# Mutating a nanobody against an MmcQ/YjbR family protein

The target was an MmcQ/YjbR family DNA-binding protein from Betaproteobacteria.

Target sequence: MLSRSAARKILLALPDTSEGAHMGHPDFRVGNRIFASLAPGKKPVAVVKLSAANQTALLTMDPDAYSLNGWSRMGWTNVHLDKTTPTRFRTLAQESWSAVASAPRRA

Starting nanobody sequence: QVQLQESGGGLVQAGGSLRLSCTYSGQVSPDTRFGWFRQAPGKERETVATIMNDGSGPQYADAVKGRFTISRDNAKDTVYLEMNSLKPEDTAVYYCASGLVDEDYRITENWGQGTQVTVSS

Structure prediction before any mutation:
Amino acid sequence: MLSRSAARKILLALPDTSEGAHMGHPDFRVGNRIFASLAPGKKPVAVVKLSAANQTALLTMDPDAYSLNGWSRMGWTNVHLDKTTPTRFRTLAQESWSAVASAPRRA
Amino acid sequence: QVQLQESGGGLVQAGGSLRLSCTYSGQVSPDTRFGWFRQAPGKERETVATIMNDGSGPQYADAVKGRFTISRDNAKDTVYLEMNSLKPEDTAVYYCASGLVDEDYRITENWGQGTQVTVSS
């Protein structure tokens, strides 16, 4: 089980990470690129960018801990923080950070 | 850029209904998210409801579930907030907003100027 506050600390511990917001949601950025956000609501949910393969695997293996949202076509995945561990969330946060930080720039 | 214009606010008695409209112009995609937000005097702005541009994924704050409905009309480039069973605590300035996370993982966010809703007891 992971609180929203603990998830925030894990995200901010990643290199060159800053906190911002969009549409009232805290978000977390590397190089002004968003790699995670914290969803509003009473239940603690984070959103991270996963590969299509990892997203599919996690949704299949643990549908209580992971779910889709409106951006999931692009790999964005809900992580239900009350159904995960600090170690698991850190791994997912690092995957998202790495994918976004290393992504080639358009044009 | 997306420009947003709210309308439909006003004064209404508790138990009444209002429909807010948000017309938008500019470039949107199926992955654009729209939302209604509100800010009461002395309080922080809060999310009321969100919906994706393709009509999927409506989400609501707990305080409005079952009373408010967000929807969109693609033909009219308009997002609606149908508000029923209004309470004095729903009194606020209501804002329409859009957000898009692009393929470079950058955010584009746009806000309307707001429309006042006042619910009298």

Every structure and binding outcome below was a computational prediction, and none was measured.

## 1. Y105I

This mutation replaced Tyr105 in the binder's CDR3 loop (numbering is sequential along each chain). The tyrosine rested against target Arg33, Lys49, Trp76, Val100 and Ala103, and its backbone hydrogen-bonded to that of target Ile34.

The Y105I variant showed far poorer predicted binding than the starting sequence, which remained the working design. It could not be placed reliably on the target. Isoleucine is hydrophobic but short and branched, and probably could not cover the surface that the ring had spanned.

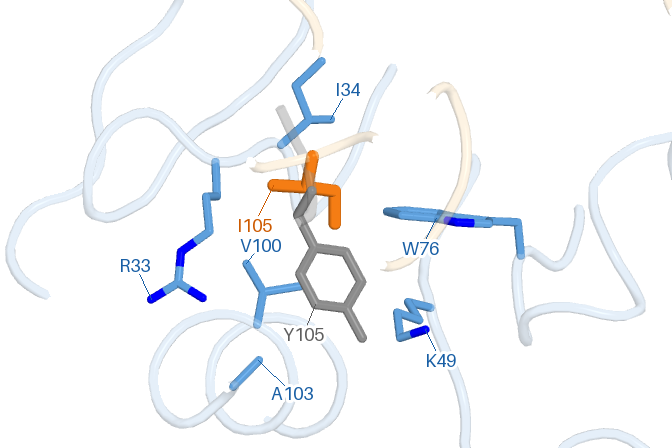
Y105I beside target Arg33, Ile34, Lys49, Trp76, Val100 and Ala103, with the old side chain gray, the new one orange and target residues blue. Only one of the repeated predictions is pictured each time, with dashes for its possible hydrogen bonds; the text follows the consensus of the predictions, so the two can differ.

## 2. Y105I and I107L

The same tyrosine replacement came with a change at binder Ile107, which lay against target His22 and Ile34.

Predicted binding went down sharply, and the pair was dropped. Again no dependable binding geometry emerged. Losing the tyrosine was probably enough to explain this, and leucine at 107 offered no evident rescue.

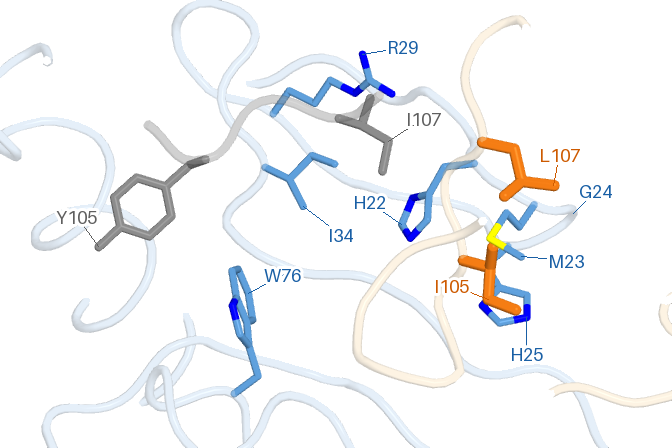
Y105I and I107L, overlaid on the earlier design's pose, with target His22, Met23, His25, Arg29, Ile34 and Trp76.

## 3. G99P and E109D

In CDR3, Gly99 only grazed target Met23 and Trp71. Binder Glu109 leaned on target His22 and Met23 and hydrogen-bonded to the Met23 backbone.

Together, G99P and E109D worsened predicted binding greatly and were discarded. The complex was too uncertain to read contacts from. Proline may have constrained the loop, or the shorter aspartate may have fallen short of the hydrogen bond.

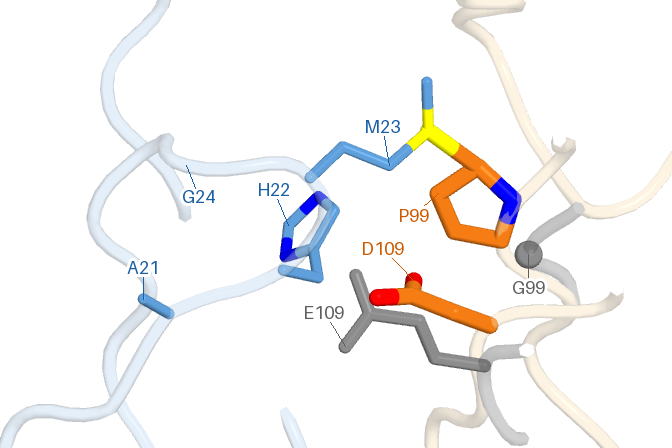
E109D and G99P with target Ala21, His22, Met23 and Gly24.

## 4. E109S

Here binder Glu109 changed alone, putting a small serine where the glutamate had reached target His22 and Met23.

The E109S variant lost predicted affinity and was not kept. Its placement was also uncertain, but serine plausibly lacked the length to reach the target backbone.

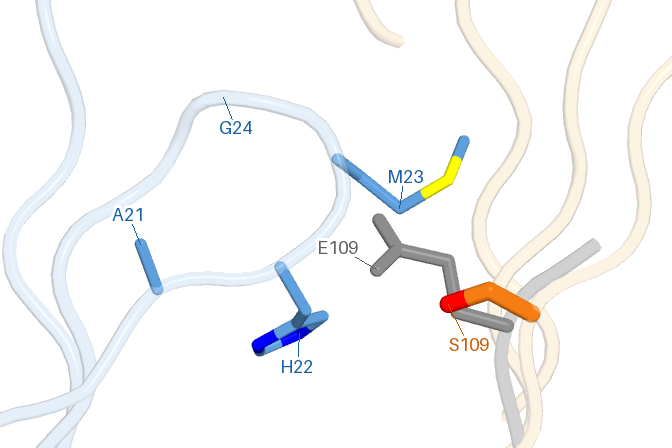
E109S near target Ala21, His22, Met23 and Gly24.

## 5. G99L and D104N

Binder Gly99, scarcely in contact with target Met23 and Trp71, became leucine. Binder Asp104 became asparagine. The aspartate had hydrogen-bonded through its backbone to target Arg33, while resting on target Arg106 and bonding to that residue's backbone.

In the modelled complex this was an affinity-enhancing change, and the variant became the working design. Leu99 nestled against target His22, Met23 and Trp71, and Asn104 kept the aspartate's contacts, though binder Arg33 lost touch with target Met23. Filling a largely nonpolar gap with leucine was a likely source of the gain, but neither mutation was tested alone.

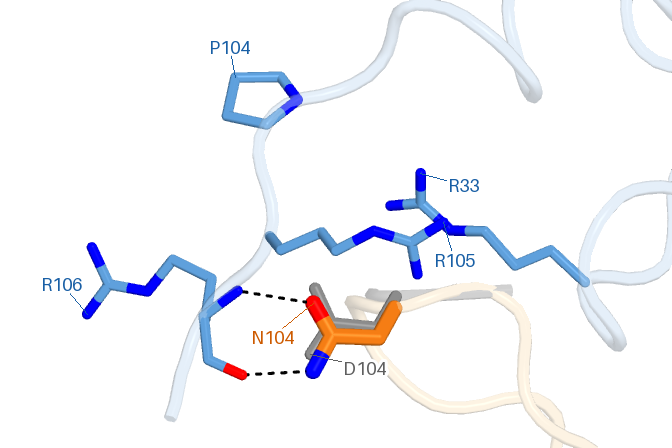
D104N with target Arg33, Pro104, Arg105 and Arg106.

## 6. M52H and R106S

Met52 in CDR2 sat against target Gly70 and Trp71. The binder's Arg106 touched target Asn32 and lay near the like charge of target Arg105.

The pair appeared detrimental to predicted binding and was set aside. His52 contacted and hydrogen-bonded to target Arg73 instead, while Ser106 found no lasting partner. Binder Arg33 picked up target Gly70, but binder Asp31 lost its backbone hydrogen bond to target Trp71, and binder Val101 left target Ile34. The lost contacts may have outweighed any relief of charge repulsion.

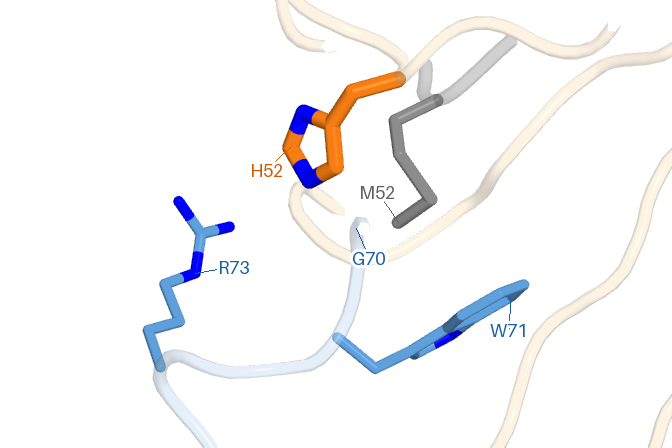
M52H beside target Gly70, Trp71 and Arg73.

## 7. D31F and N104D

Asp31 in CDR1 formed a salt bridge with target Arg73, touched Met74 and made a backbone hydrogen bond to Trp71. It became phenylalanine, while binder Asn104, beside target Arg33 and Arg106, reverted to aspartate.

This variant showed much poorer predicted binding and was dropped. No trustworthy arrangement emerged, so removing the charge at 31 could not be separated from restoring it at 104.

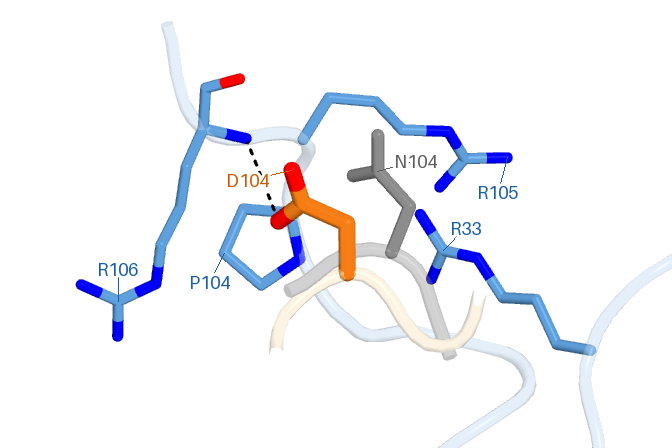
N104D with target Arg33, Pro104, Arg105 and Arg106.

## 8. A97G and V101I

Both mutations fell in CDR3, where Ala97 brushed target Met23 and Val101 lay against target Ile34 and Trp71.

Predicted binding went up, and both joined the working design. Ile101 kept the valine's contacts and also reached target Trp76, while Gly97 still only brushed Met23. Binder Asp54 lost its salt bridge with target Arg73, and binder Glu109 its packing against target Met23. Isoleucine's extra carbon may have filled the hydrophobic patch better, although glycine could also have helped the loop settle.

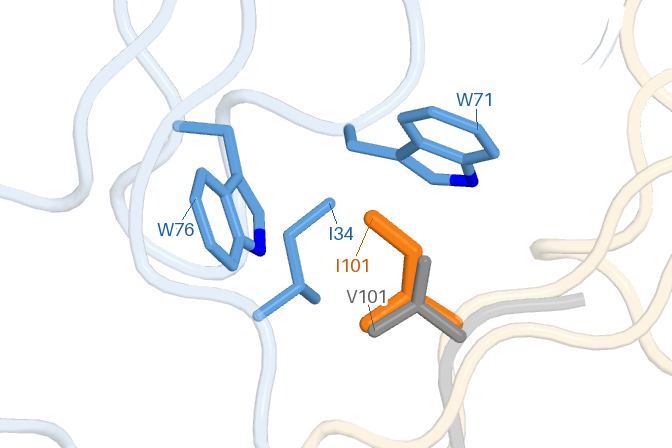
V101I among target Ile34, Trp71 and Trp76.

## 9. L99F and Y105K

Binder Leu99, set against target His22, Met23 and Trp71, became phenylalanine. Lysine replaced binder Tyr105 in the site lined by target Arg33, Lys49, Trp76, Val100 and Ala103.

The combination greatly weakened computed binding and was rejected. The model gave no reliable view of the new contacts. Lysine would have traded a ring for a positive charge beside positive target residues, and phenylalanine may have been too bulky at 99.

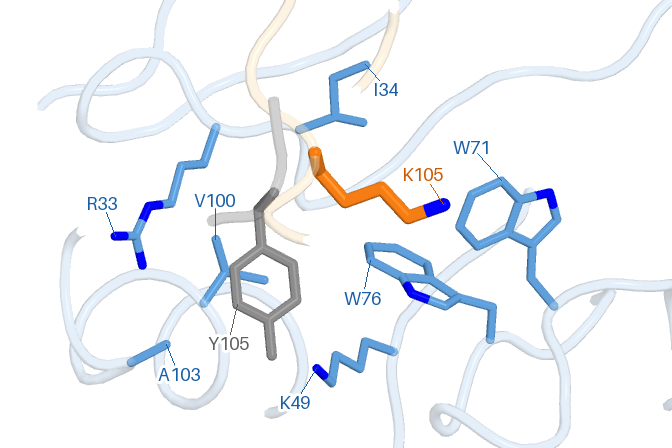
Y105K with target Arg33, Ile34, Lys49, Trp71, Trp76, Val100 and Ala103.

## 10. I107K

Ile107 in CDR3, which presented a nonpolar surface to target His22 and Ile34, became lysine.

The I107K variant lost predicted affinity and was not carried forward. Lys107 still touched Ile34 and hydrogen-bonded to the backbone of target Ala21, but it left His22 and sat near the positive target Arg29. Binder Ile101 also lost target Trp76. Repulsion and looser packing probably cost more than the new bond returned.

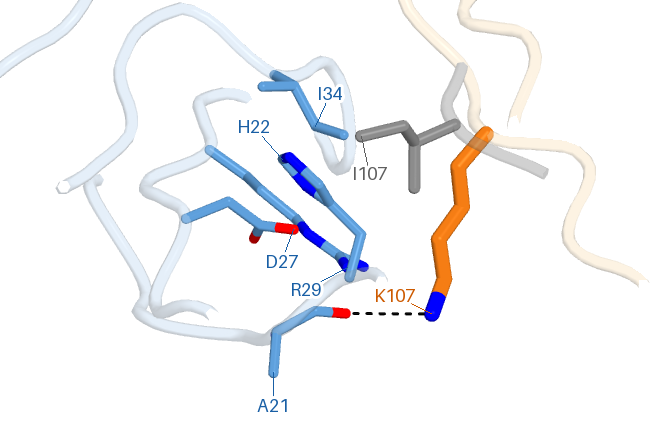
I107K near target Ala21, His22, Asp27, Arg29 and Ile34.

## 11. E103Y and Y105P

Glu103 in CDR3 rested on target Arg106. Binder Tyr105 filled its site beside target Trp76 and paired backbones with target Ile34.

For the modelled complex this was a strongly affinity-reducing change, and the working design stood. The variant had no convincing docked position. Proline lacks both an aromatic ring and a backbone NH, making it the likelier culprit, though E103Y was not tested alone.

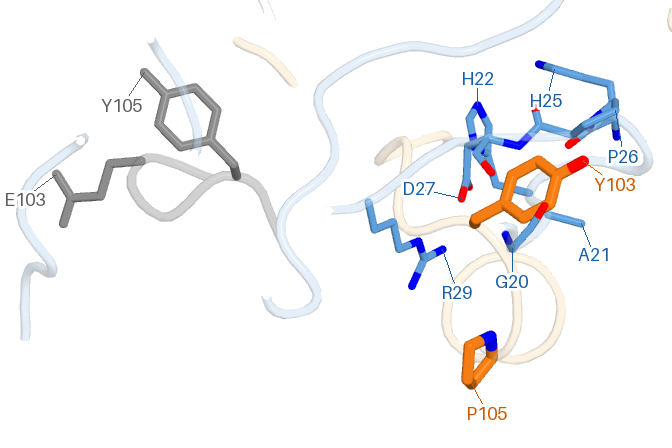
Y105P and E103Y, superimposed on the earlier design's pose, with target Gly20, Ala21, His22, His25, Pro26, Asp27 and Arg29.

## 12. R33S and G97R

The binder's Arg33, in CDR1, lay against target Trp71, and its Gly97 made only glancing contact with target Met23.

These mutations appeared highly detrimental to predicted binding and were discarded. Ser33 hardly reached Trp71, Arg97 pressed against Met23, and binder Ile101 lost target Trp76. Uncovering the tryptophan, crowding the base of CDR3, or both could have been responsible.

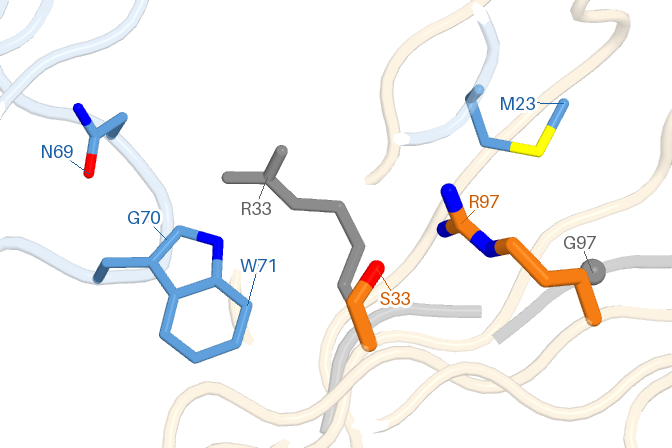
R33S and G97R with target Met23, Asn69, Gly70 and Trp71.

## 13. D31V and L99K

Binder Asp31 had a backbone hydrogen bond to target Trp71 and a salt bridge with Arg73. Binder Leu99 sat among target His22, Met23 and Trp71.

The variant showed far poorer computed binding and was dropped. Val31 kept the backbone bond and touched Trp71 and Met74, without the salt bridge. Lys99 retained the leucine's neighbors and hydrogen-bonded to His22, while binder Arg106 left target Asn32. The contacts alone did not explain so large a fall, but partly burying a charge at 99 may have been costly.

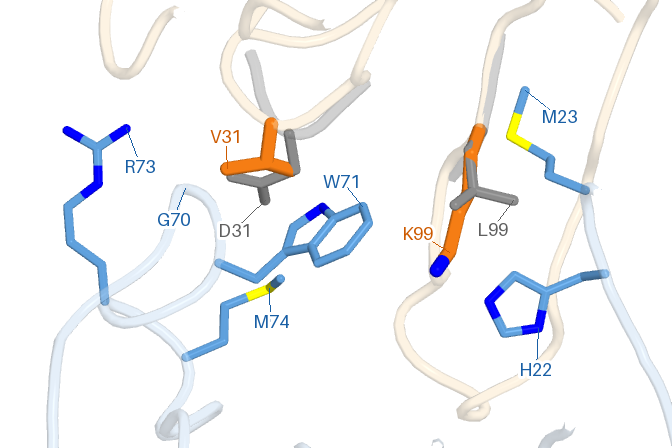
L99K and D31V with target His22, Met23, Gly70, Trp71, Arg73 and Met74.

## 14. Y105N

A small, polar asparagine replaced binder Tyr105, whose side chain had spanned target Arg33, Lys49, Trp76, Val100 and Ala103.

Predicted binding went down, so the tyrosine stayed. Asn105 preserved the backbone bond to target Ile34 and hydrogen-bonded to Lys49, but packed only against Val100. Nearby, binder Ile101 lost target Ile34, binder Asn104 lost its bond to target Arg33, and binder Arg106 lost target Asn32. As with the other replacements here, the missing ring seemed the best explanation.

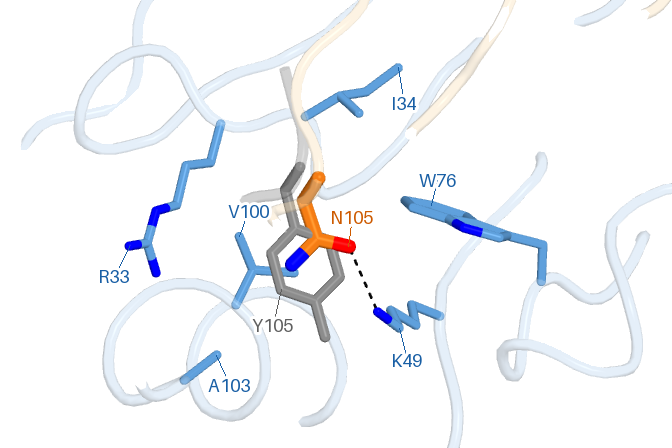
Y105N among target Arg33, Ile34, Lys49, Trp76, Val100 and Ala103.

## 15. E103W and E109Y

Two CDR3 glutamates became aromatic. Glu103 had touched target Arg106, and Glu109 had hydrogen-bonded to the backbone of target Met23.

The variant lost a great deal of predicted affinity and was rejected. Both new residues kept those contacts, and Tyr109 added target His22. Binder Asp31 gained packing against target Trp71, and binder Arg33 and Thr47 gained contacts with target Met23. However, binder Ile101 lost target Trp76, and binder Trp111 lost Met23. The bulky rings may have displaced more valuable packing, though the contacts left the size of the drop unexplained.

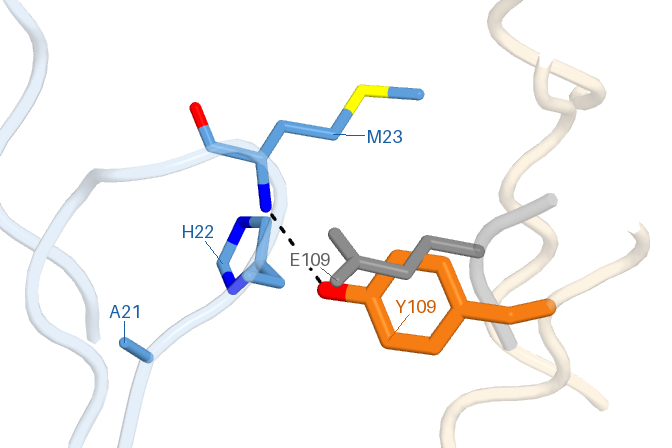
E109Y beside target Ala21, His22 and Met23.

## 16. G57F

Gly57 in CDR2, which had no persistent contact with the target, became phenylalanine.

In the predicted complex G57F was an affinity-enhancing change, and it entered the working design. The ring lay along target Leu68, Asn69 and Gly70, while binder Arg106 lost contact with target Asn32. This mutation came alone, so the gain belonged to it, probably because the ring covered more of the target loop leading to Trp71.

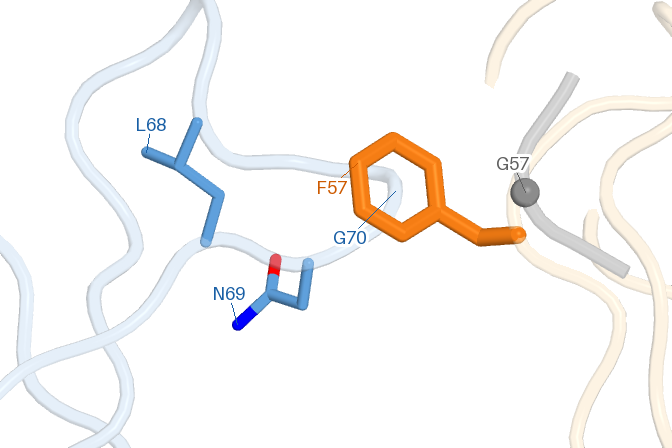
G57F with target Leu68, Asn69 and Gly70.

## 17. D31F

In the working design, binder Asp31 now touched target Met74 and made its backbone bond to Trp71, with no salt bridge to Arg73. This time it became phenylalanine on its own.

D31F appeared largely inconsequential for predicted binding and was not adopted. Phe31 kept the backbone bond and rested against Trp71, Arg73 and Met74, with no evident benefit. This suggested that N104D had contributed to the fall in variant 7, although the working design had changed since then.

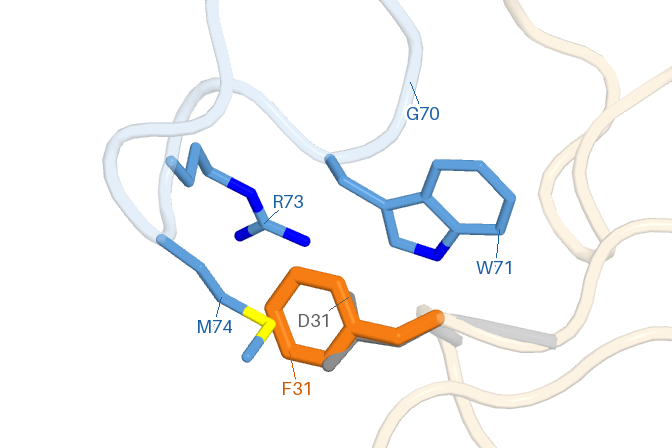
D31F near target Gly70, Trp71, Arg73 and Met74.

## 18. R33P

Proline replaced the binder's Arg33, which lay against target Trp71.

The R33P variant showed far poorer predicted binding and was discarded. Pro33 still touched Trp71, and binder Glu109 regained packing against target Met23, so the contacts did not account for the result. Proline may have strained the backbone at the end of CDR1 or, like serine earlier, offered too little side chain.

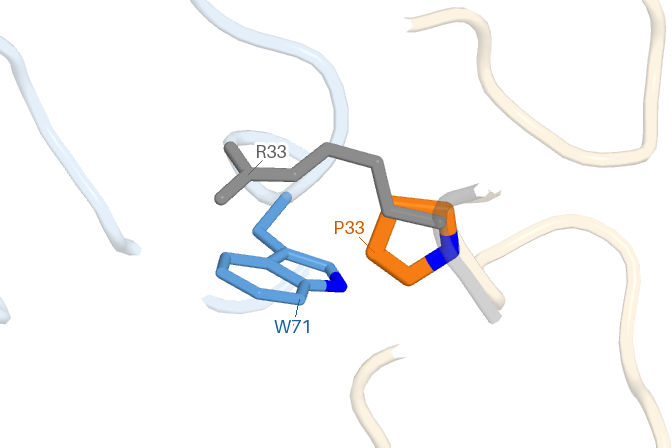
R33P beside target Trp71.

## The final design

The best design was variant 16, carrying G57F, A97G, G99L, V101I and D104N. Its predicted binding was far better than the starting nanobody's, and its interface was modelled with confidence.

Final sequence: QVQLQESGGGLVQAGGSLRLSCTYSGQVSPDTRFGWFRQAPGKERETVATIMNDGSFPQYADAVKGRFTISRDNAKDTVYLEMNSLKPEDTAVYYCGSLLIDENYRITENWGQGTQVTVSS

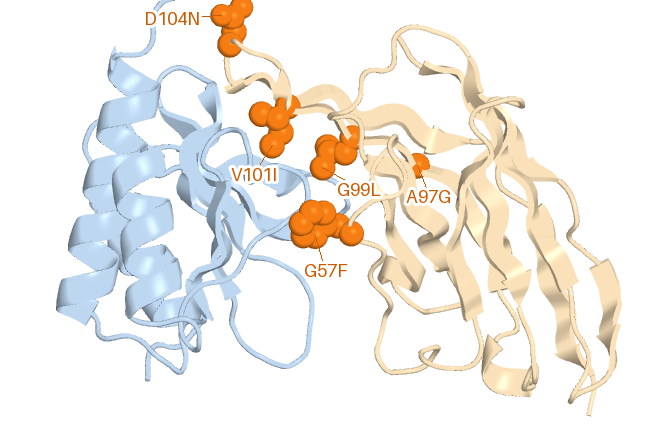
The whole final complex, with the target pale blue, the binder pale orange and side chains that differ from the start as orange spheres.

## What this target wants from a binder

The predictions favored an interface carried by aromatic and aliphatic side chains in CDR3. Binder Tyr105 occupied the site formed by target Arg33, Lys49, Trp76, Val100 and Ala103, and every variant that replaced it fared worse, though no other aromatic was tried. Leucine at 99 and isoleucines at 101 and 107 together covered target His22, Met23, Ile34, Trp71 and Trp76. Binder Leu99 arrived with Asn104, and Ile101 with Gly97, so the evidence supported those as pairs.

Around that core, the predictions favored phenylalanine at binder position 57, against target Leu68 to Gly70, and glutamate at 109, long enough to reach the backbone of target Met23. They also supported keeping binder Arg33 and Met52 against target Trp71, while framework Phe37 and Trp111 stayed against target Met23 and were never mutated. Binder position 31, which bonded through its backbone, accepted aspartate or phenylalanine in the final setting.

The predictions argued against lysine at binder position 107, proline at 33 and a short side chain at 109. With less certainty, because the mutations came in pairs, they also disfavored positive charges at 97, 99 and 105, prolines at 99 and 105, and large aromatics at 103 and 109. New hydrogen bonds did not rescue variants that gave up packing, and the designs that advanced all added nonpolar surface where the target appeared to have room for it.